# A helical minibinder for an FeS cluster biogenesis domain-containing protein

The target is an FeS cluster biogenesis domain-containing protein, or possibly one domain of it. Its binding site combines strand residues, neighbouring loops, a short helix and the C-terminal tail.

Target sequence: MSVSDETTTVTDGIILTDAAAAKVKALLDQEGRDDLALRVAVQPGGCSGLRYQLFFDERSLDGDVVKDFGGVKVTTDRMSAPYLGGATVDFVDTIEKQGFTIDNPNATGSCACGDSFS

Starting binder, 80 residues in three helices: SLAYNMARAERLMFAIMAVGQEIIRRGPKELYPTLDDLYDLYEDVMDMKESGEFSEYLFRKYVARYRELKAMYEEWVANN

Backbone model:
């Protein structure tokens, strides 16, 4: 897959911080399942640019990229994977904000509103 | 212009990605062949864009294929 305007050598795919990995592990422990991975997908966000979806998934789809972070598996589909190389998933837990964040150096795409190709 | 046409190709790639991600998120196994076809189409459009050469003929074929695949997904949604 070709690199975007910001030239970065993409060798390891998505990166999960220690904080994010710990939070995912805690959530998976609450589920009581060891067959789940965190699936991370890139989706066009209409006029807002790229959107990310994070959810637990037991499936293996053709062409999935899987990485392990301290026993936590992260899965990306083959369309999303090139957009997620070098992206960092973190977890913020402050009084004012709690949630996963994604810092993606590849997020340079334009808005795709509907089927406006012609 | 070439820049304009490459922007059209990129918009088509995002459109393909959007449908594919909906299939992935909803997870119906009967649509996995459609997802595979979307993957292949995505790669075809990407290859044209990366080549630096744009064919209006091929682009319109890719748009038609995209619309066919999207219709398959939309039909599934209407029935489920």
């Amino acid at each position: 897959m070709s690199v975007s305007d910001e030239t970065t050598t993409v060798t390891d795919g998505i990166i999960l911080t220690d904080a994010a990995a710990a939070k995912v592990k805690a959530l998976l422990d609450q589920e009581g399942r060891d067959d789940l991975a965190l699936r991370v997908a890139v989706q066009p966000g209409g006029c807002s640019g790229l959107r990310y979806q994070l959810f637990f998934d037991e499936r293996s789809l053709d062409g999935d990229v899987v990485k392990d972070f301290g026993g936590v598996k992260v899965t990306t589909d083959r369309m999303s994977a090139p957009y997620l190389g070098g992206a960092t998933v973190d977890f913020v837990d402050t009084i004012e904000k709690q949630g996963f964040t994604i810092d993606n150096p590849n997020a340079t795409g334009s808005c795709a509103c509907g089927d406006s190709f012609s | 212009s070439l820049a304009y046409n490459m922007a059209r190709a990129e918009r088509l790639m995002f459109a393909i990605m959007a449908v594919g991600q909906e299939i992935i998120r909803r997870g119906p196994k009967e649509l996995y062949p459609t997802l595979d076809d979307l993957y292949d189409l995505y790669e075809d459009v990407m290859d044209m864009k990366e080549s630096g050469e744009f064919s209006e003929y091929l682009f319109r074929k890719y748009v038609a294929r995209y619309r066919e695949l999207k219709a398959m997904y939309e039909e599934w949604v209407a029935n489920n």

Binder helix 1 lies across target V42 to P44, helix 2 runs past target R78, M79 and Y83, and helices 1 and 3 flank target F117 in the tail. All structures and binding effects here are computed, not measured, and may be mistaken.

Each candidate is made from and compared with the parent sequence, the best design up to that point. Changes are always in the binder, and target residues are marked as such.

## Helix 1 and its flanking contacts

The first candidate is E10->G/D40->K. Binder E10 grazes target S110, and D40 forms a salt bridge with target R78. The candidate ranks lower and is dropped. It cannot be placed reliably on the target, but lysine plausibly repels the arginine, and glycine may loosen helix 1.

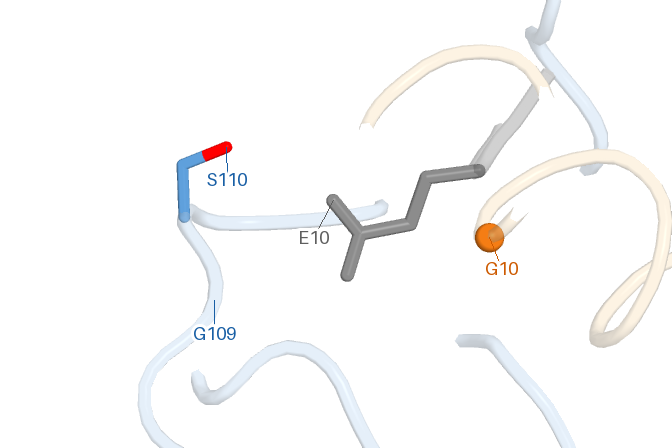
E10->G beside target G109 and S110, with the old side chain gray, the new one orange and target residues blue. In every panel, a dashed line is a polar contact in that particular model; the text counts only contacts that most of the models share.

F14->S/E22->Q replaces a ring that touches target P44, L50, Y83, S110 and A112, and a glutamate hydrogen-bonded to target Q43. The predicted effect is neutral, so the parent stays. Binder S14 retains only target P44, and Q22 hardly reaches target Q43. The contacts do not explain why these losses are tolerated.

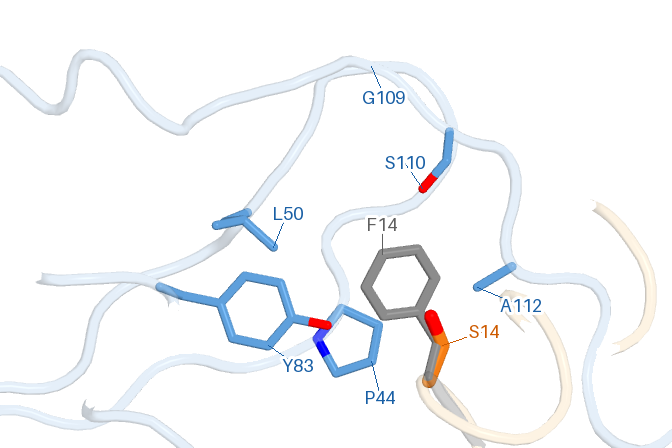
F14->S among target P44, L50, Y83, S110 and A112.

In Y32->E/F59->Y, the original tyrosine hydrogen-bonds to target R59 and rests on target L61, while the phenylalanine meets target F117. The ranking hardly moves, and neither change is kept. Binder E32 has no lasting contact and Y59 only skims the tail. New hydrogen bonds from binder R60 to the backbone of target F117 and S118 may compensate, although binder R8 loses its own.

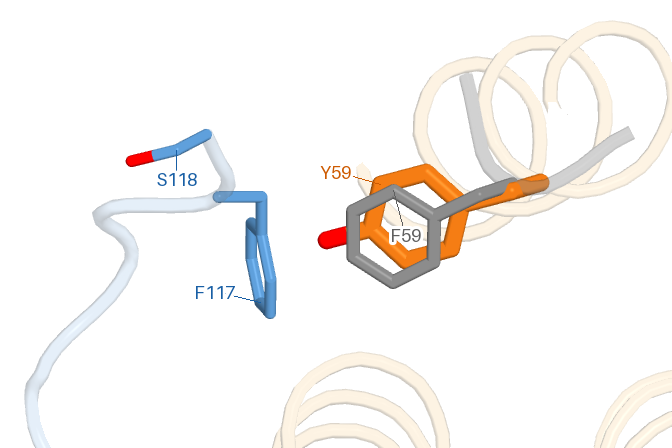
F59->Y next to target F117 and S118.

R25->T/E50->N alters an arginine at the fringe of target Q53 and F55 and a glutamate with no regular partner. Expected affinity is much the same, and the parent stands. Binder T25 brushes target Q53 and R59 while N50 stays free, suggesting that both positions are peripheral.

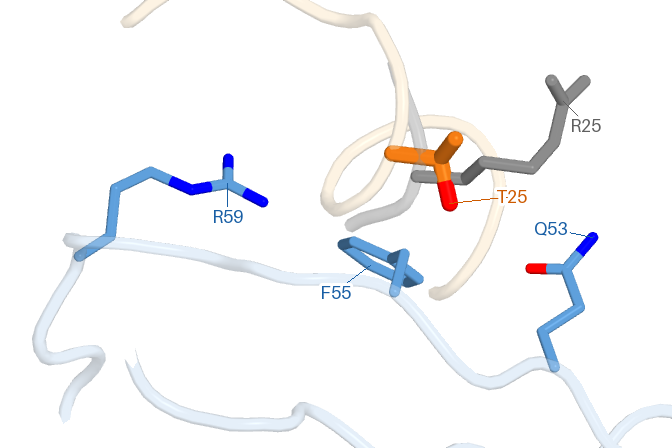
R25->T near target Q53, F55 and R59.

Next comes A18->S/M46->L, where binder A18 sits against target P44 and M46 has no stable contact. It ranks level with the parent and is set aside. Serine is probably small enough to fit the same spot, since it still meets target P44, and L46 remains unengaged.

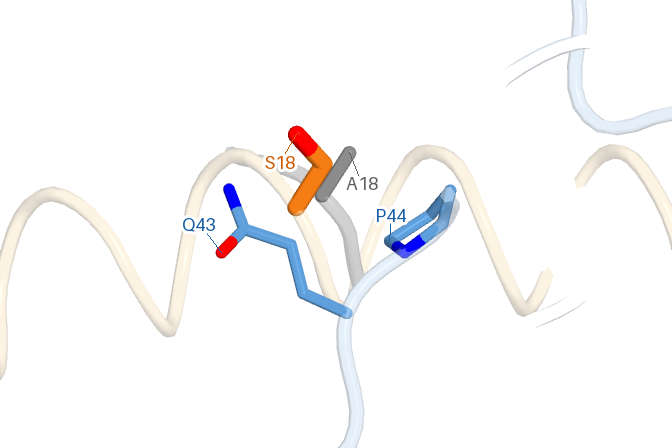
A18->S beside target Q43 and P44.

## The target's D62, M79 and tail backbone

D36->N/Y42->L changes an aspartate close to the likewise negative target D62, and a tyrosine that leans on target M79 and hydrogen-bonds to target Y83. The modelled interface improves, and this becomes the parent sequence. Binder N36 lightly touches target D62, and both L42 and Q21 contact target M79, though F14 loses target Y83 and A18 loses target P44. Relief of charge repulsion is a likely reason, but the two changes are not tested separately.

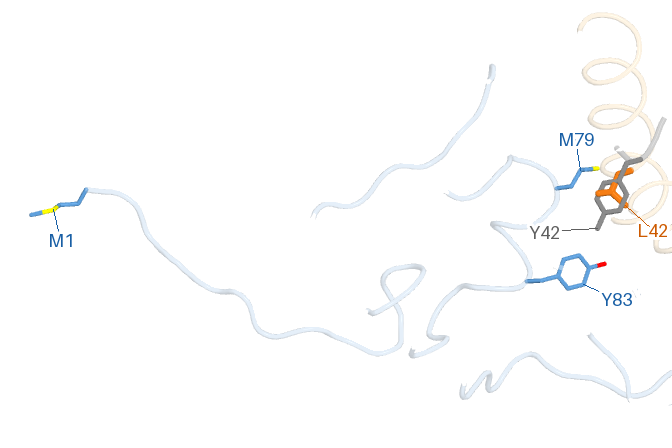
Y42->L with target M79 and Y83.

R11->E/L42->N replaces an arginine that bonds to the backbone of target S116 and lies against target F117, along with the leucine on target M79. No clear shift in affinity is predicted, so the parent is retained. Binder E11 makes only glancing contact with the tail, while N42 still meets target M79. Added contacts from binder I16 to target M79, and from M17 to target Q43 and P44, may offset the loss.

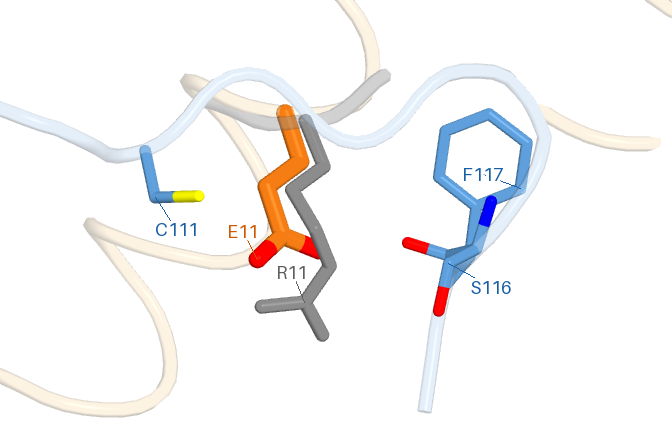
R11->E near target C111, S116 and F117.

R11->K/L42->F changes the same two residues, which face the target's tail and M79 respectively. This candidate is predicted to bind far more tightly and becomes the parent sequence. Binder K11 hydrogen-bonds to the backbone of target C113 and S116 and lies along target D115 and F117. F42 covers target M79 and Y83, F14 regains target Y83, and M17 and A18 settle onto target P44. Lysine may suit the tail's backbone carbonyls while the phenyl ring fills out a hydrophobic patch, but their shares of the gain are unknown.

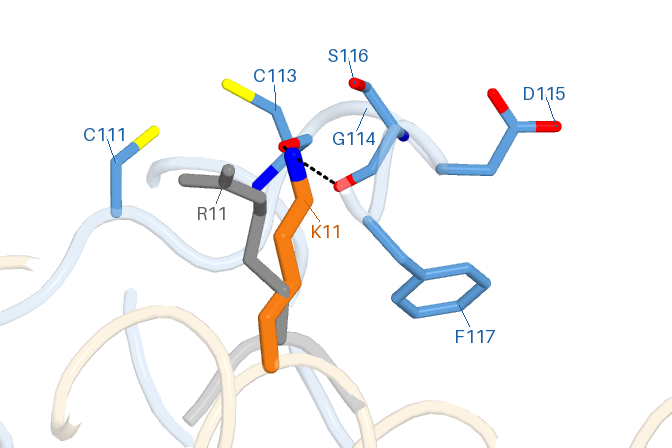
R11->K along target C113, D115, S116 and F117.

## The helix 1 face at target P44 and S110

In the current parent, binder E10 hydrogen-bonds to target S110 and F59 touches target F117. With E10->W/F59->Y, the modelled interface deteriorates sharply, and the pair is discarded. W10 contacts target Y83, binder F14 loses that same partner, and Y59 scarcely reaches the tail. Since F59->Y is tolerated in an earlier pair, the bulky tryptophan is the likelier cause, perhaps by displacing F14.

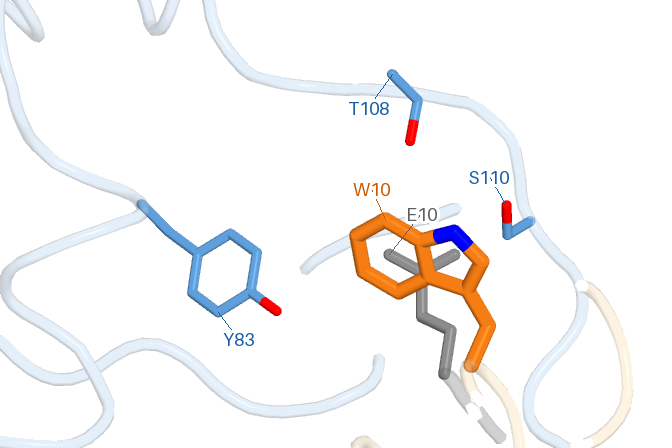
E10->W among target Y83, T108 and S110.

F14->S/I24->V removes the ring contacting target P44, L50, Y83, T108 and A112, and shortens an isoleucine on target L61 and D77. It ranks far lower and is not kept. Binder V24 preserves those contacts and its backbone hydrogen bond to target R59, whereas S14 holds only target P44, and K11 loses its bond to target S116. The missing ring probably matters most, although the earlier neutral result with F14->S suggests that its value depends on the surrounding sequence.

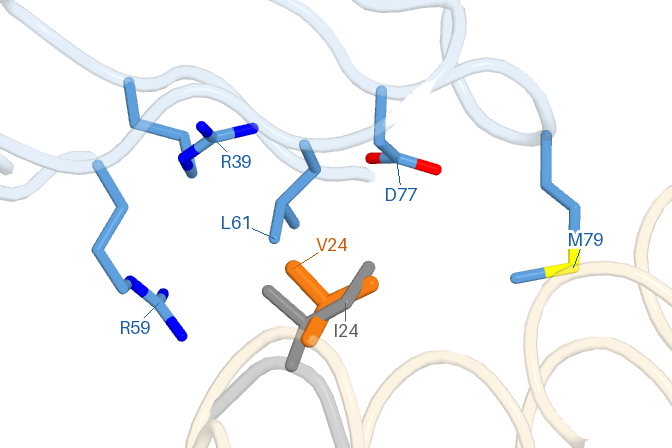
I24->V beside target R59, L61 and D77.

E10->N/M46->E alters the binder's partner for target S110 and a methionine that now rests on target P82. The pair is expected to reduce affinity, leaving the parent in place. N10 finds no persistent contact, and E46 only grazes the proline. Asparagine may be too short for the hydrogen bond, and a carboxylate is probably a poor match for the nonpolar ring.

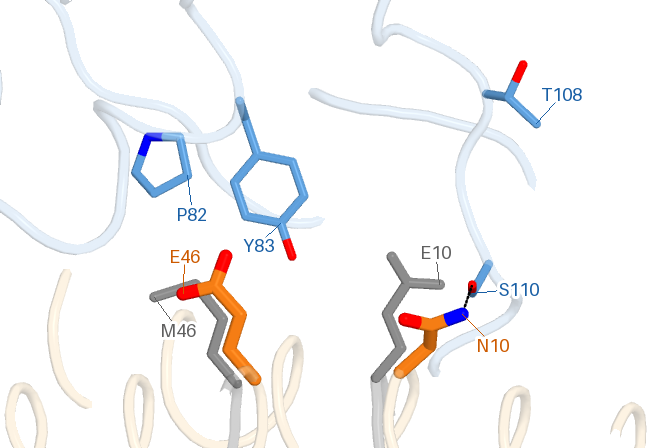
E10->N/M46->E with target P82, Y83, T108 and S110.

E10->Q/M17->E again changes the residue bonded to target S110, together with a methionine nestled among target V42, Q43, P44, M79 and Y83. The predicted effect is strongly negative, and the candidate is dropped. No dependable bound structure emerges. Burying a charge in this largely hydrophobic hollow is a plausible cause, though Q10 may contribute.

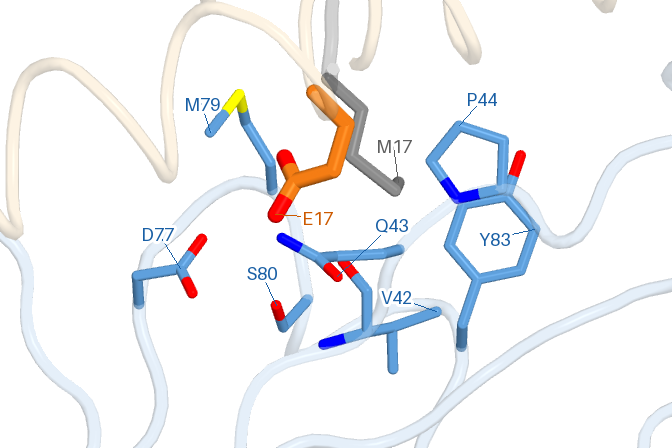
M17->E, overlaid on the parent's pose, among target V42, Q43, P44, M79 and Y83.

In Y4->R/A18->P, the outgoing tyrosine just reaches target S118 and the alanine touches target P44. The candidate ranks alongside the parent, which stays. Binder R4 bonds to the backbone of target S118 and P18 keeps target P44, while F14 loses target L50. Proline usually strains a helix, so the new bond may be masking a cost.

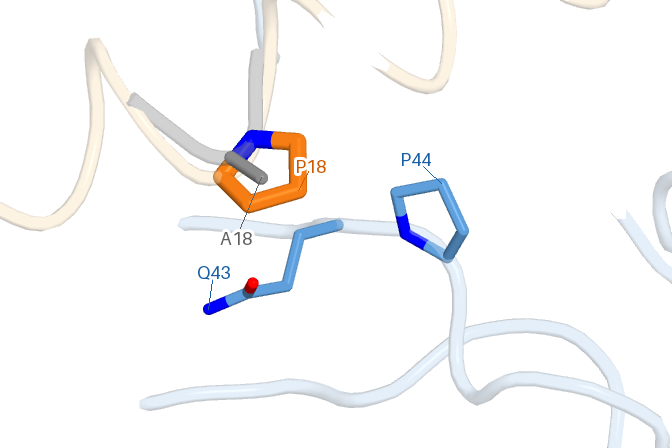
A18->P next to target Q43 and P44.

## Around the target's D77 to Y83 segment

E43->Y/M46->L exchanges a glutamate salt-bridged to target R78 and the methionine on target P82. Predicted binding is essentially unchanged, and neither change carries forward. Binder Y43 bonds to the backbone of target R78 and lies against target R78 and P82, while L46 keeps the proline contact. These interactions appear to stand in for the salt bridge.

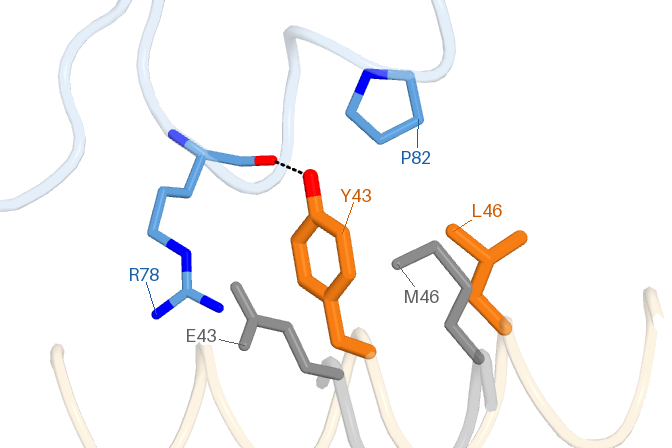
E43->Y/M46->L beside target R78 and P82.

A15->L/Y39->Q enlarges an alanine touching target F117 and replaces a ring lying over target R78 and M79. The predicted effect is again neutral, and the parent remains. Binder Q39 keeps both partners, so a ring may be unnecessary there. L15 and L12 lose hold of target F117, and R8 and K11 lose bonds to target S118 and S116 respectively. Why this costs so little is unclear.

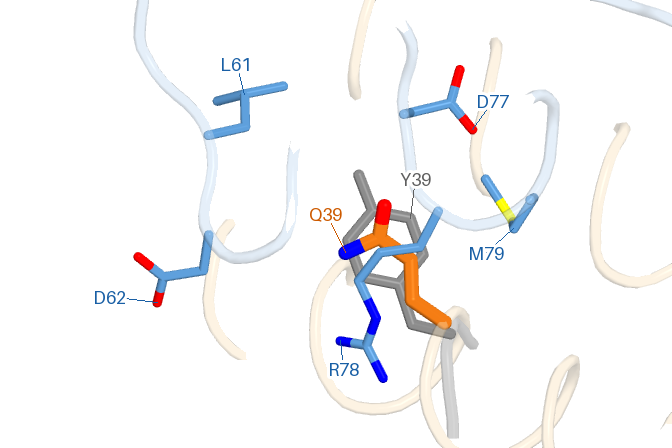
Y39->Q near target D77, R78 and M79.

Y4->P/Q21->M changes the tyrosine at the edge of target S118 and a glutamine that touches target Q43 and M79 and hydrogen-bonds to target D77 and S80. This candidate is predicted to bind more weakly and is set aside. Binder P4 makes no lasting contact, and M21 meets target A41 and Q43 without the hydrogen bonds. Leaving those polar groups unpartnered is a likely cost, though proline could also disturb helix 1.

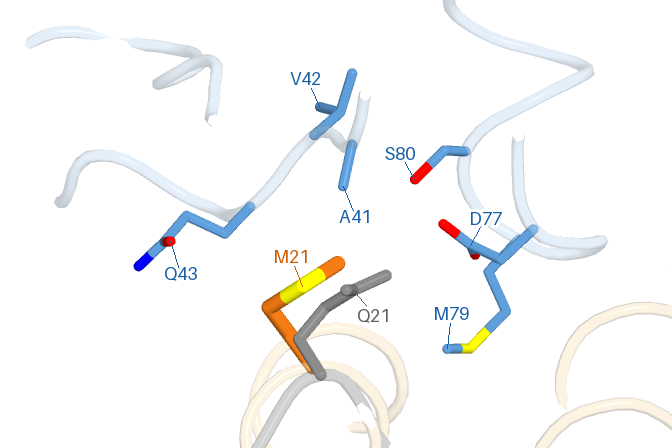
Q21->M among target A41, Q43, D77, M79 and S80.

With A18->N/M46->W, larger side chains replace those on target P44 and P82. The ranking is lower, so the parent holds. Both contacts survive and W46 adds target Y83, but binder Q21 loses target M79. The contacts give no clear explanation; crowding and asparagine's low helix propensity are possibilities.

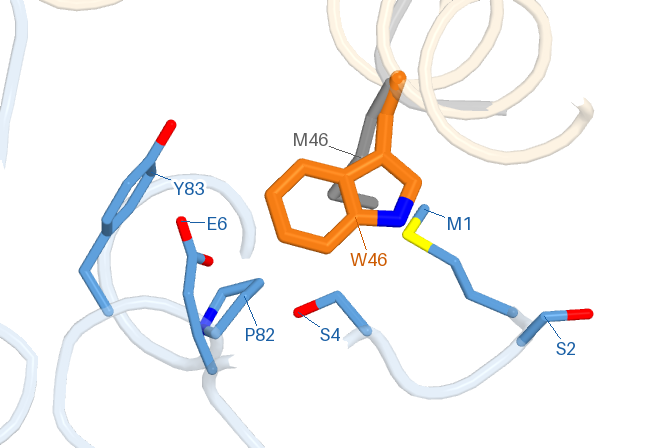
M46->W with target P82, Y83 and nearby N-terminal residues.

Y32->I/F42->W replaces the tyrosine engaging target R59 and L61 and the phenylalanine on target M79 and Y83. The modelled interface deteriorates, and the changes are dropped. Binder I32 merely brushes target L61. W42 keeps target M79 but trades target Y83 for P82, which binder M46 then loses. Because losing the Y32 contacts is tolerated earlier, an oversized ring at position 42 seems the likelier reason.

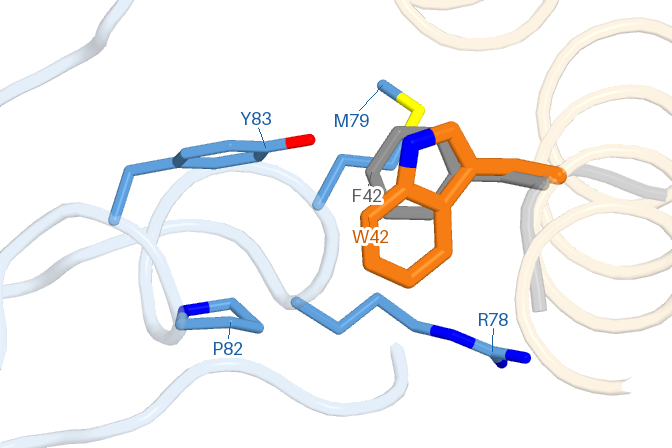
F42->W among target R78, M79, P82 and Y83.

## The whole interface

The best design carries R11->K/D36->N/Y42->F. It ranks far higher than the start, and its interface is predicted with confidence.

Final binder sequence: SLAYNMARAEKLMFAIMAVGQEIIRRGPKELYPTLNDLYDLFEDVMDMKESGEFSEYLFRKYVARYRELKAMYEEWVANN

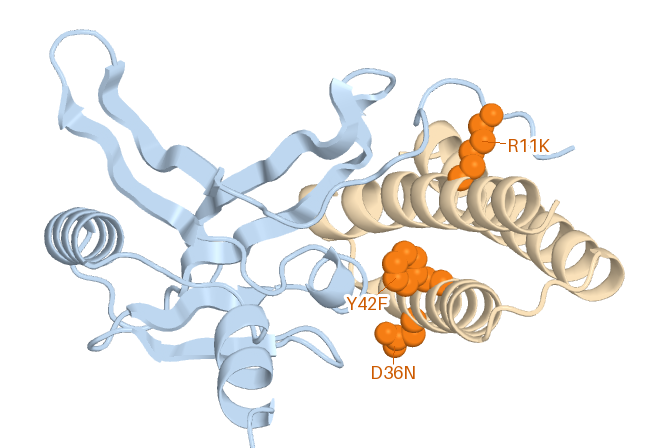
The final complex, with the target pale blue, the binder pale orange and side chains that differ from the start as orange spheres.

The predictions favor a hydrophobic centre, with binder F14, M17 and F42 covering target P44, M79 and Y83, and methionine or leucine at position 46 on target P82. Around it they favor matched polar groups: binder Q21 for target D77 and S80, a neutral N36 hydrogen-bonded to target D62, and an acidic D40 for target R78. At the tail, binder K11 bonds to the backbone while L12, A15, F59, V63 and Y66 surround target F117. Every candidate that replaces binder E10, the partner of target S110, ranks lower.

Binder positions 22, 25, 39, 43 and 50 appear more forgiving. The predictions argue against acidic residues at 17 or 46, a positive charge at 40, tryptophan at 10, 42 or 46, a nonpolar residue at 21, and loss of the F14 ring from the final sequence. Because all changes are tried in pairs, each of these single-position preferences remains an inference.